The target is a predicted nuclease of the RNase H fold, HicB family, from Synergistales.

Target sequence: MSRSDRYRYPAILGYDVPTGRYYVLWPDLPGCTTTADTEDQALGNAQEAMSLHLWGMEDDGDPIPPPTPIQHLNLSEYEEDGNKFVVILVEIWMPSFRERMATKQRKEQVNASA

Starting nanobody (VHH), numbered sequentially along the chain: QVQLVESGGGLVQAGDSLRVSCAGSGFIFSKYAVGWFRQAPGKEREFVASINPLDITEYADSVRGRFTISRDNAESMMYLQMNSLKPEDTAVYYCAAKKLVYQIELIGEDDAYWGQGTQVTVSS

Backbone model:
């Protein structure tokens, strides 16, 4: 399956009262999560966390699940007493991230050889 | 077969510094989030510090400003520099790793690879 230059997935941006932290979860990307102290940090973390997750799936040759269309998104699992949340769309541009990771890998190979 | 081996633990006095190390093998070290957890007698294991594949670090509030995590990807080593040690820092320190995780402190214990631990004891 060919990789895409752009990915867009729905995510749950919520607030966890016991910890006082914001969290981001992706219904379509199990294991992709992040938390932060502020909404702005959570949104920035979401960009990086999703990029890393998808880059790892591409690098491993894993099948990448399609994003769930908004009309089919099931939110019942995320509706809990006391927790506020919203659905956001997280969109990433992979070529820049892939170049960042390729540079890191090349640098590691040079250092390991030295 | 991922392996993690901690070293550098010991007995020190309050106010001292100590550096613990974690050697990784069987994986490409830079593709993993790596971190330190600790467990004192009668307590649950707690997060201490982490560094992810994007070189972003996180610290527990109890150690922030005193502990510094770092890693040497070329040597497959991770370090925890512990300054201004207190008796409450006494614990077994565990190295943990997981491939391509943004925040290792958020995953379950069964989802990460673990070392055997190294004992750090801080006497007053």

All structures and outcomes described here are computed predictions, and none has been tested in the laboratory.

## Variant 1: p.Val101Leu

Val101, in CDR3 of the binder, only grazes the target's Leu52. The mutation to leucine lengthens this hydrophobic side chain by one carbon.

Predicted binding is essentially unchanged, and the starting design remains the parent sequence. Leu101 brushes the target's Gly31 and Leu52 without settling against either. Elsewhere, binder Gln103 engages the target's Thr35 more fully, while binder Ser30 loses its hydrogen bond to the target's Glu108 and binder Asp55 comes close to that same acid. The added carbon apparently finds little surface to bury.

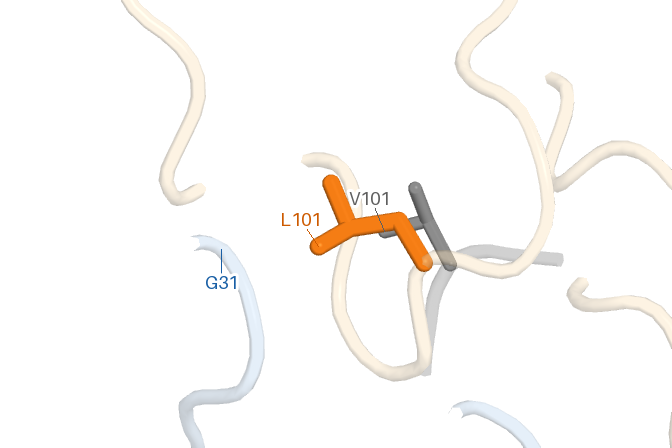
Close-up of p.Val101Leu near target Gly31, with the old side chain in gray, the new one in orange and the target in blue. Dashes in these pictures mark polar contacts in a single prediction; the text follows the consensus of the predictions, so the two can differ.

## Variant 2: p.Ile56Arg

Ile56, in CDR2, makes only marginal contact with the target's Glu48. Arginine replaces its branched hydrocarbon with a long, positively charged side chain.

The mutation is predicted to strengthen binding, and this variant becomes the parent sequence. Arg56 makes just a glancing contact with the target's Asn45, so direct contacts do not explain the gain. One plausible inference is that a positive charge suits the polar, acidic surroundings of Asn45 and Glu48 better than a hydrophobic group does.

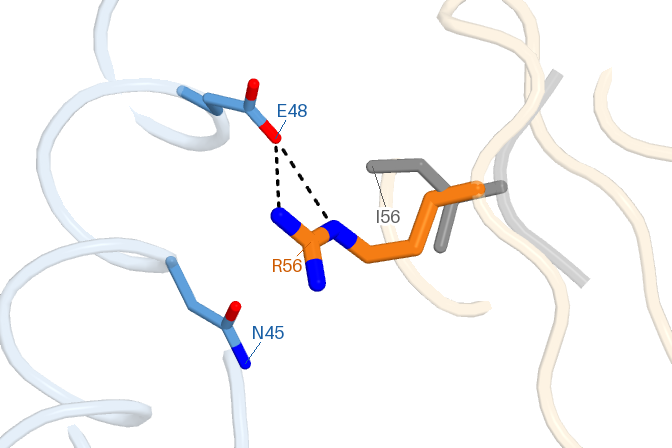
Close-up of p.Ile56Arg with target residues Asn45 and Glu48.

## Variant 3: p.Leu54Phe

Leu54, in CDR2, rests against Glu48, Phe97 and Arg100 on the target's helices. Phenylalanine keeps the position hydrophobic but introduces a larger, flat ring.

This change is predicted to weaken binding greatly, and it is discarded. The variant has no reliably placed complex, so its contacts cannot be read. Leucine probably occupies a confined space between the target's helices, where a rigid ring is hard to accommodate.

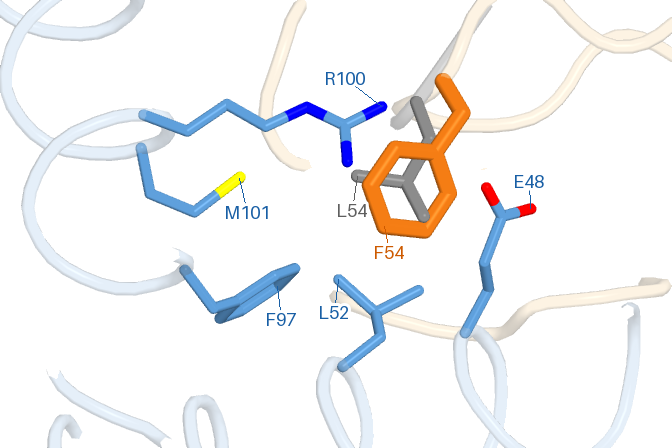
Close-up of p.Leu54Phe with target residues Glu48, Leu52, Phe97, Arg100 and Met101.

## Variant 4: p.Tyr102Leu

Tyr102, in CDR3, lies against the target's Thr34, Asn45, Glu48, Ala49 and Leu52, and it hydrogen-bonds to Asn45 and Glu48. Leucine is smaller and has neither ring nor hydroxyl.

The prediction is for much weaker binding, so Tyr102 stays. Leu102 retains packing only with Asn45 and Ala49, and a new hydrogen bond from binder Arg56 to the target's Asn45 does not compensate. Leucine seems too small to span the site between the target's strand and helix, although this mutation alone cannot separate lost packing from lost hydrogen bonds.

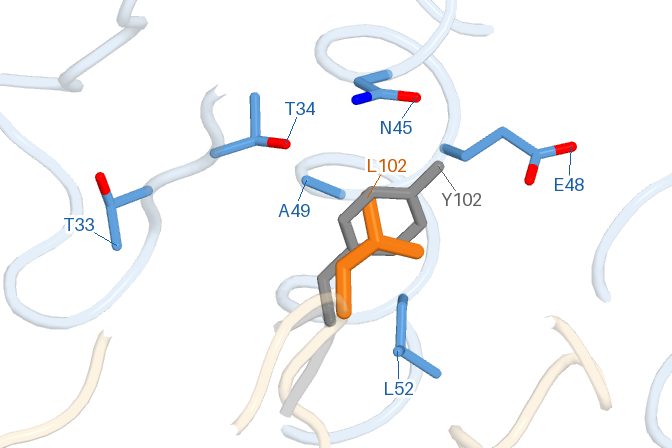
Close-up of p.Tyr102Leu with target residues Thr33, Thr34, Asn45, Glu48, Ala49 and Leu52.

## Variant 5: p.Asp55Glu

Asp55, in CDR2, forms a salt bridge with the target's Lys104. Glutamate carries the same charge on a side chain one methylene longer.

The mutation is predicted to leave binding about the same, and the parent sequence is kept. Glu55 still pairs with Lys104, although neighboring binder Leu54 loses contact with the target's Arg100. Lysine is long and flexible, which probably lets it meet a carboxylate at either distance.

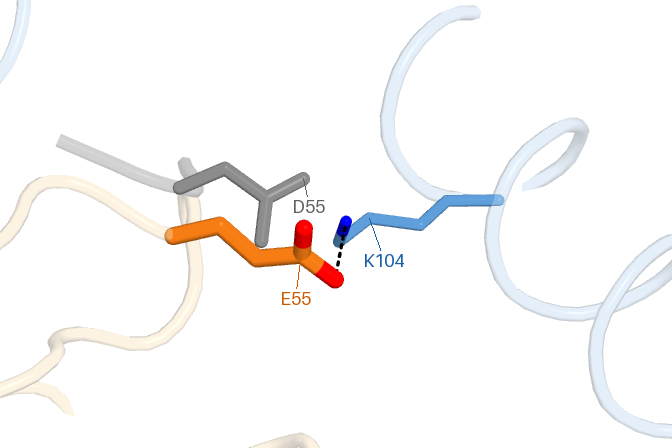
Close-up of p.Asp55Glu with target residue Lys104.

## Variant 6: p.Arg56Leu

Binder Arg56 lightly touches the target's Asn45. Leucine removes the charge and puts a hydrophobic residue back at this CDR2 position.

Binding is predicted to weaken, and arginine is retained. Leu56 has no consistent contact with the target, and binder Tyr102 loses its hydrogen bond to the target's Glu48. Since both isoleucine and leucine fare worse than arginine, the position appears to reward reach or positive charge.

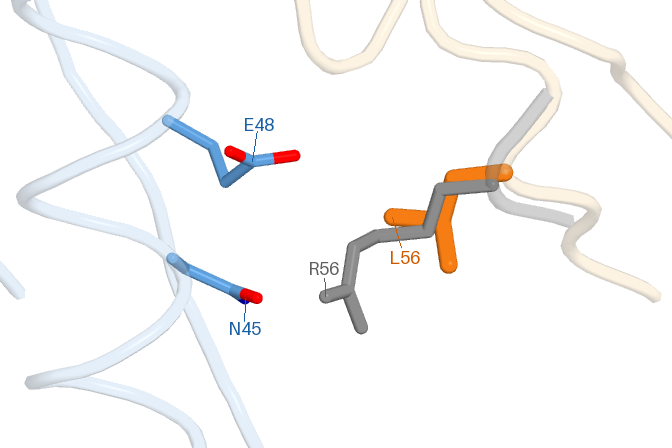
Close-up of p.Arg56Leu with target residues Asn45 and Glu48.

## Variant 7: p.Lys99Leu

Lys99, in CDR3, forms a salt bridge with the target's Asp60. Leucine keeps some of lysine's aliphatic character but is shorter and uncharged.

A large loss of binding is predicted, and the mutation is not carried forward. The model no longer docks the nanobody with confidence. The target presents Asp59 and Asp60 side by side, and the likely explanation is that this acidic patch needs a positive partner, which leucine cannot supply.

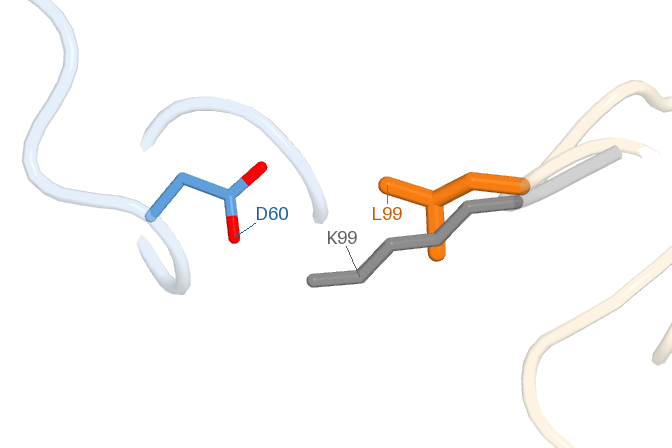
Close-up of p.Lys99Leu with target residue Asp60, the variant superimposed on the parent's pose.

## Variant 8: p.Ser30Arg

Ser30, in CDR1, sits against the target's Glu108 and hydrogen-bonds to it. Arginine is much longer and brings a positive charge.

Predicted binding neither strengthens nor weakens appreciably, so Ser30 stays. Arg30 lies against the target's Gln105 and forms no salt bridge with Glu108, while binder Tyr102 loses contact with the target's Leu52. Position 30 seems able to trade one modest contact for another. Placing a basic residue near an acid does not guarantee that they pair.

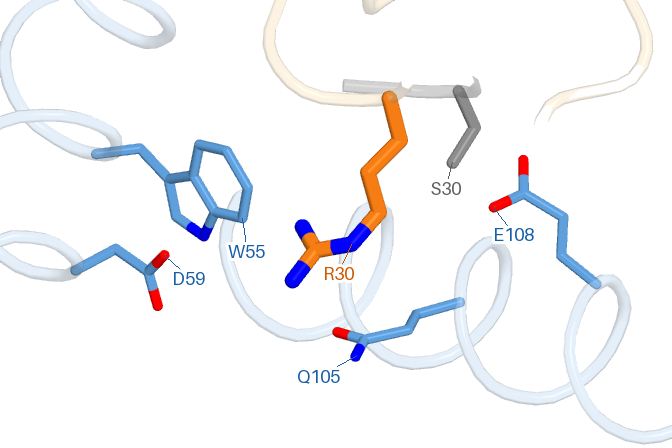
Close-up of p.Ser30Arg with target residues Trp55, Asp59, Gln105 and Glu108.

## Variant 9: p.Leu54Tyr

Binder Leu54 is nestled among the target's Glu48, Phe97 and Arg100. Tyrosine offers an aromatic ring tipped with a hydroxyl that can form hydrogen bonds.

The substitution is predicted to weaken binding severely, and Leu54 is kept. As with phenylalanine, no dependable binding geometry emerges. The similar result for both rings suggests a problem of size or shape that a polar tip cannot relieve.

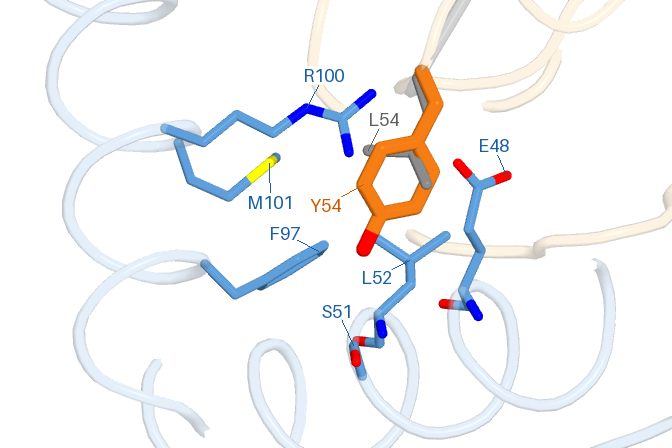
Close-up of p.Leu54Tyr with target residues Glu48, Ser51, Leu52, Phe97, Arg100 and Met101, the variant superimposed on the parent's pose.

## Variant 10: p.Tyr102Asn

Binder Tyr102 spans the target's surface from Thr34 to Leu52, with hydrogen bonds to Asn45 and Glu48. Asparagine can also form hydrogen bonds, but from a short side chain with no ring.

Here the model predicts far weaker binding, and the parent sequence stands. The placement of the nanobody becomes uncertain. With both a smaller hydrophobic residue and a smaller polar one faring poorly, the broad surface of the ring is probably what this site requires.

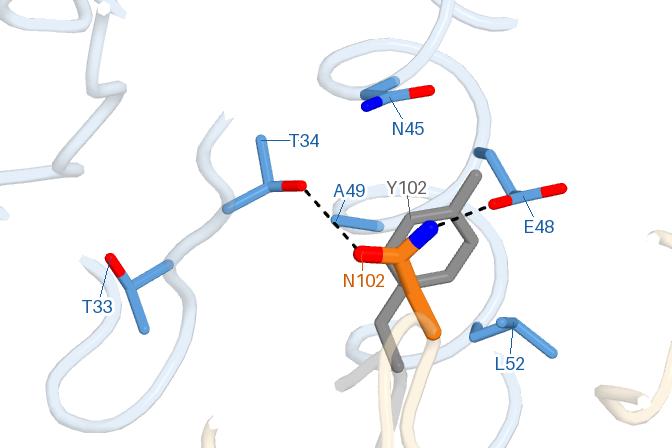
Close-up of p.Tyr102Asn with target residues Thr33, Thr34, Asn45, Glu48, Ala49 and Leu52.

## Variant 11: p.Leu100Phe

Leu100, in CDR3, contacts Leu52, Trp55 and Gly56 along one face of a target helix. Phenylalanine enlarges the side chain and makes it aromatic.

The mutation is predicted to strengthen binding greatly, and the variant, now carrying p.Ile56Arg/p.Leu100Phe, becomes the parent sequence. Phe100 keeps contact with Trp55 and Gly56, gives up Leu52 and reaches Asp59. Glycine has no side chain, so it leaves room on the helix surface, and a flat ring can plausibly cover that space while lying against the tryptophan. The same exchange is costly at binder position 54, which shows how much its value depends on the local shape of the target.

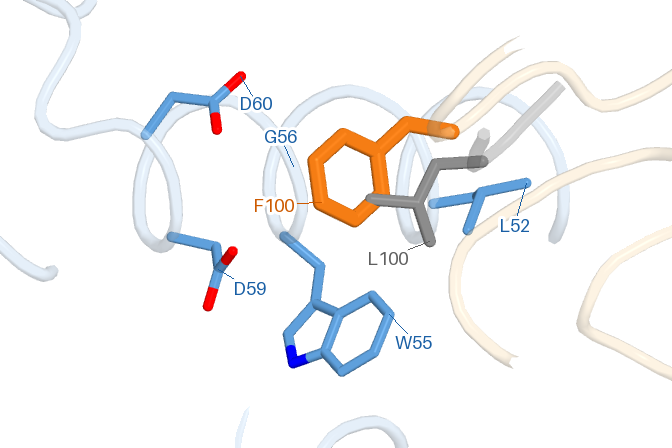
Close-up of p.Leu100Phe with target residues Leu52, Trp55, Gly56, Asp59 and Asp60.

## Variant 12: p.Asp55Tyr

In the new parent sequence, binder Asp55 still pairs with the target's Lys104. Tyrosine replaces the carboxylate with a large, neutral aromatic group.

Weaker binding is predicted, and the mutation is dropped. Tyr55 leans against Lys104, and binder Leu106 picks up contact with the target's Thr33, but the salt bridge is gone. Packing on the lysine appears to be only a partial substitute for the charge pairing that aspartate and glutamate provide.

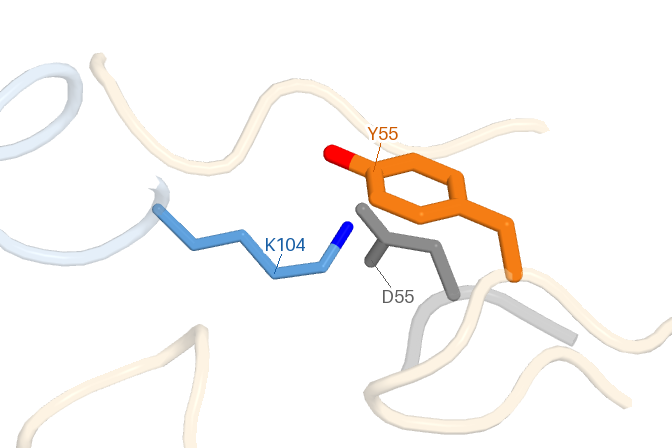
Close-up of p.Asp55Tyr with target residue Lys104.

## Variant 13: p.Tyr102Phe

Binder Tyr102 combines extensive packing with hydrogen bonds to the target's Asn45 and Glu48. Phenylalanine differs from it only in lacking the hydroxyl.

The change is predicted to have little effect on binding, and the parent sequence keeps tyrosine. Phe102 loses the hydrogen bonds and the contact with Leu52, yet still covers the target's Thr34, Asn45, Glu48 and Ala49. Binder Leu106 gains contact with the target's Thr33, while binder Leu54 loses the target's Arg100. Read alongside leucine and asparagine, this result suggests that the ring provides most of the benefit and the hydroxyl is dispensable.

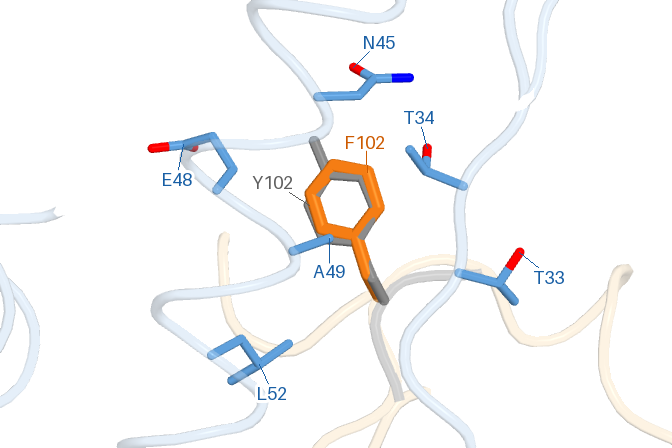
Close-up of p.Tyr102Phe with target residues Thr33, Thr34, Asn45, Glu48, Ala49 and Leu52.

## Variant 14: p.Arg56Leu

With Phe100 in the parent sequence, binder Arg56 is modelled in a salt bridge with the target's Glu48. Leucine is tried again in this background.

Once more it is predicted to weaken binding, and Arg56 remains. Leu56 makes no lasting contact with the target. Binder Tyr102 again loses its hydrogen bond to Glu48 and binder Leu54 loses the target's Arg100, although binder Leu106 gains Thr33. The salt bridge supports the inference that arginine is favored for its charge, an attraction that may also operate when the pair is not in direct contact.

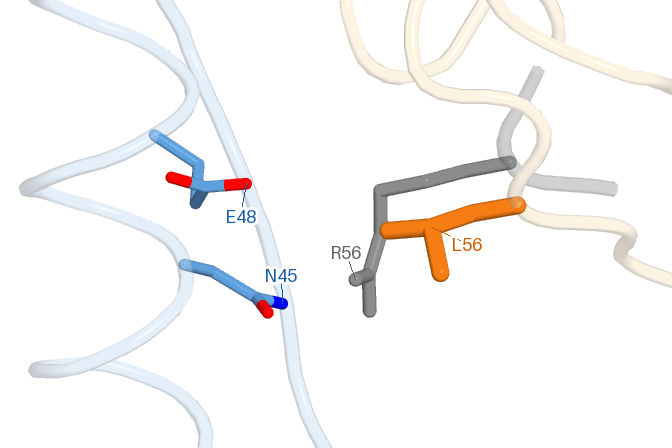
Close-up of p.Arg56Leu with target residues Asn45 and Glu48.

## Variant 15: p.Gln103Tyr

Gln103, in CDR3, lies along a target strand, packing against Thr34 and hydrogen-bonding both to it and to the backbone of Thr35. Tyrosine is also polar, but bulkier and less flexible.

The variant is predicted to bind much more weakly and is set aside. Tyr103 rests on Thr34 and Thr35, keeps the backbone hydrogen bond and forms a new one to the target's Asn45, while binder Leu106 gains Thr33. However, the hydrogen bond to Thr34 disappears, as does the one between binder Tyr102 and Asn45. These exchanges do not clearly account for so large a loss, though the ring may disturb the fit of the loop.

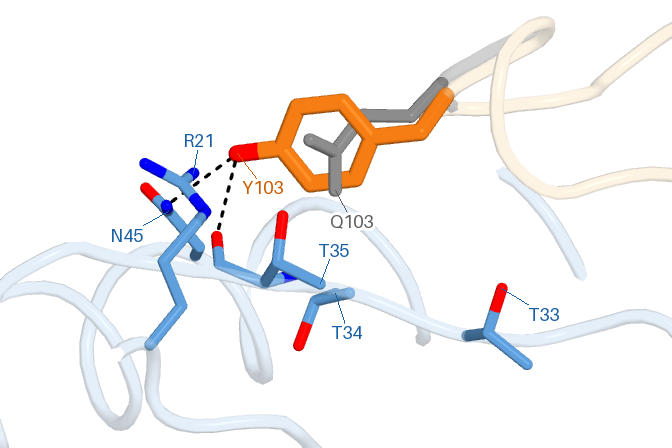
Close-up of p.Gln103Tyr with target residues Arg21, Thr33, Thr34, Thr35 and Asn45.

## Variant 16: p.Leu54Asp

Binder Leu54 now contacts the target's Met101 as well as Glu48, Phe97 and Arg100. Aspartate has a similar branched shape but is smaller and negatively charged.

The mutation is predicted to weaken binding sharply, and the parent sequence is unchanged. No trustworthy pose is found. Although the target's Arg100 is nearby, the carboxylate would probably be buried beside Phe97 and Met101 and repelled by Glu48. Together with the aromatic variants, this points to a site that selects for both hydrophobicity and size.

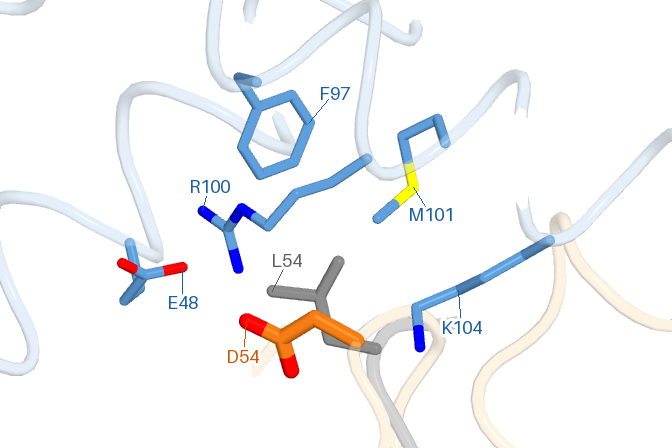
Close-up of p.Leu54Asp with target residues Glu48, Phe97, Arg100, Met101 and Lys104.

## Variant 17: p.Asp55Leu

Binder Asp55 forms its salt bridge with the target's Lys104. Leucine roughly preserves the branching of aspartate while removing its charge.

Predicted binding weakens greatly, so Asp55 is retained. The nanobody shifts on the target, Leu55 finds no stable partner, and binder Leu54 loses contact with the target's Arg100. The salt bridge probably helps to hold CDR2 in place. Tyrosine at least keeps contact with Lys104, which may explain its smaller penalty.

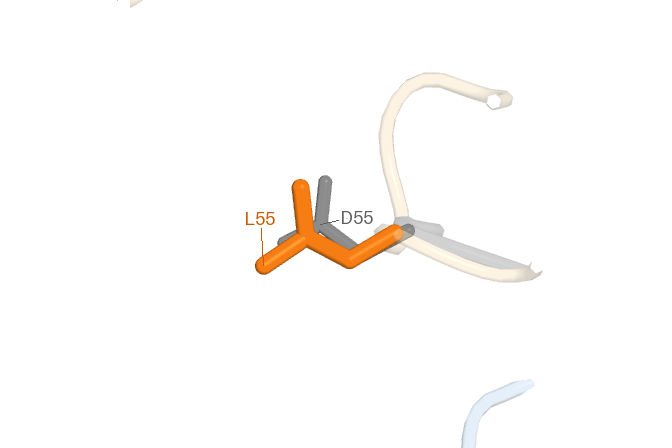
Close-up of p.Asp55Leu, with the parent binder superimposed on the variant's pose and no target residue near enough to be drawn.

## The resulting design

The best design is variant 11, which carries p.Ile56Arg/p.Leu100Phe. It is predicted to bind far more strongly than the starting nanobody, and its interface is modelled with confidence.

Final sequence: QVQLVESGGGLVQAGDSLRVSCAGSGFIFSKYAVGWFRQAPGKEREFVASINPLDRTEYADSVRGRFTISRDNAESMMYLQMNSLKPEDTAVYYCAAKKFVYQIELIGEDDAYWGQGTQVTVSS

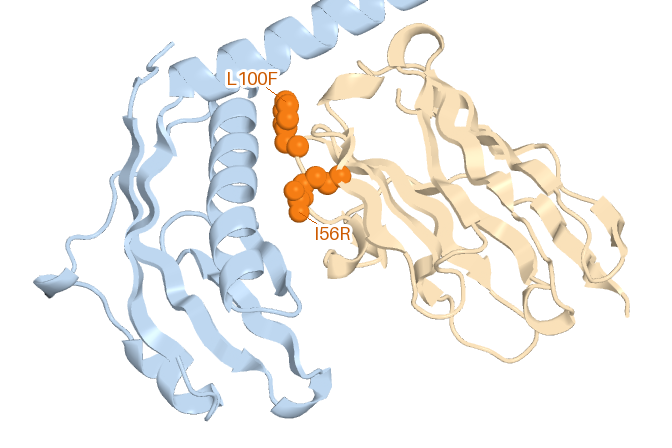
The whole final complex, with the target in pale blue, the binder in pale orange and the side chains that differ from the start as orange spheres.

## What the target wants from a binder

The predictions favor hydrophobic side chains matched to the shape of each site. Binder position 100 does best with phenylalanine over the target's Trp55 and Gly56. Position 102 needs an aromatic ring, tyrosine or phenylalanine, between the target's Thr34 and the helix bearing Asn45, Glu48 and Ala49. Position 54 prefers leucine among the target's Glu48, Phe97, Arg100 and Met101.

Around these, the predictions favor complementary charges: lysine at binder position 99 for the target's Asp60, arginine at 56 for Glu48, and aspartate or glutamate at 55 for Lys104. Glutamine at 103 suits the target's strand at Thr34 and Thr35. Binder Lys31, Pro53, Asn73 and Leu106 also contact the target but are untested, while positions 30 and 101 tolerate the substitutions tried without predicted gain.

The changes to avoid, on these predictions, are a ring or an acid at binder position 54, a smaller non-aromatic residue at 102, tyrosine at 103, and hydrophobic replacements for the charges at 55, 56 and 99.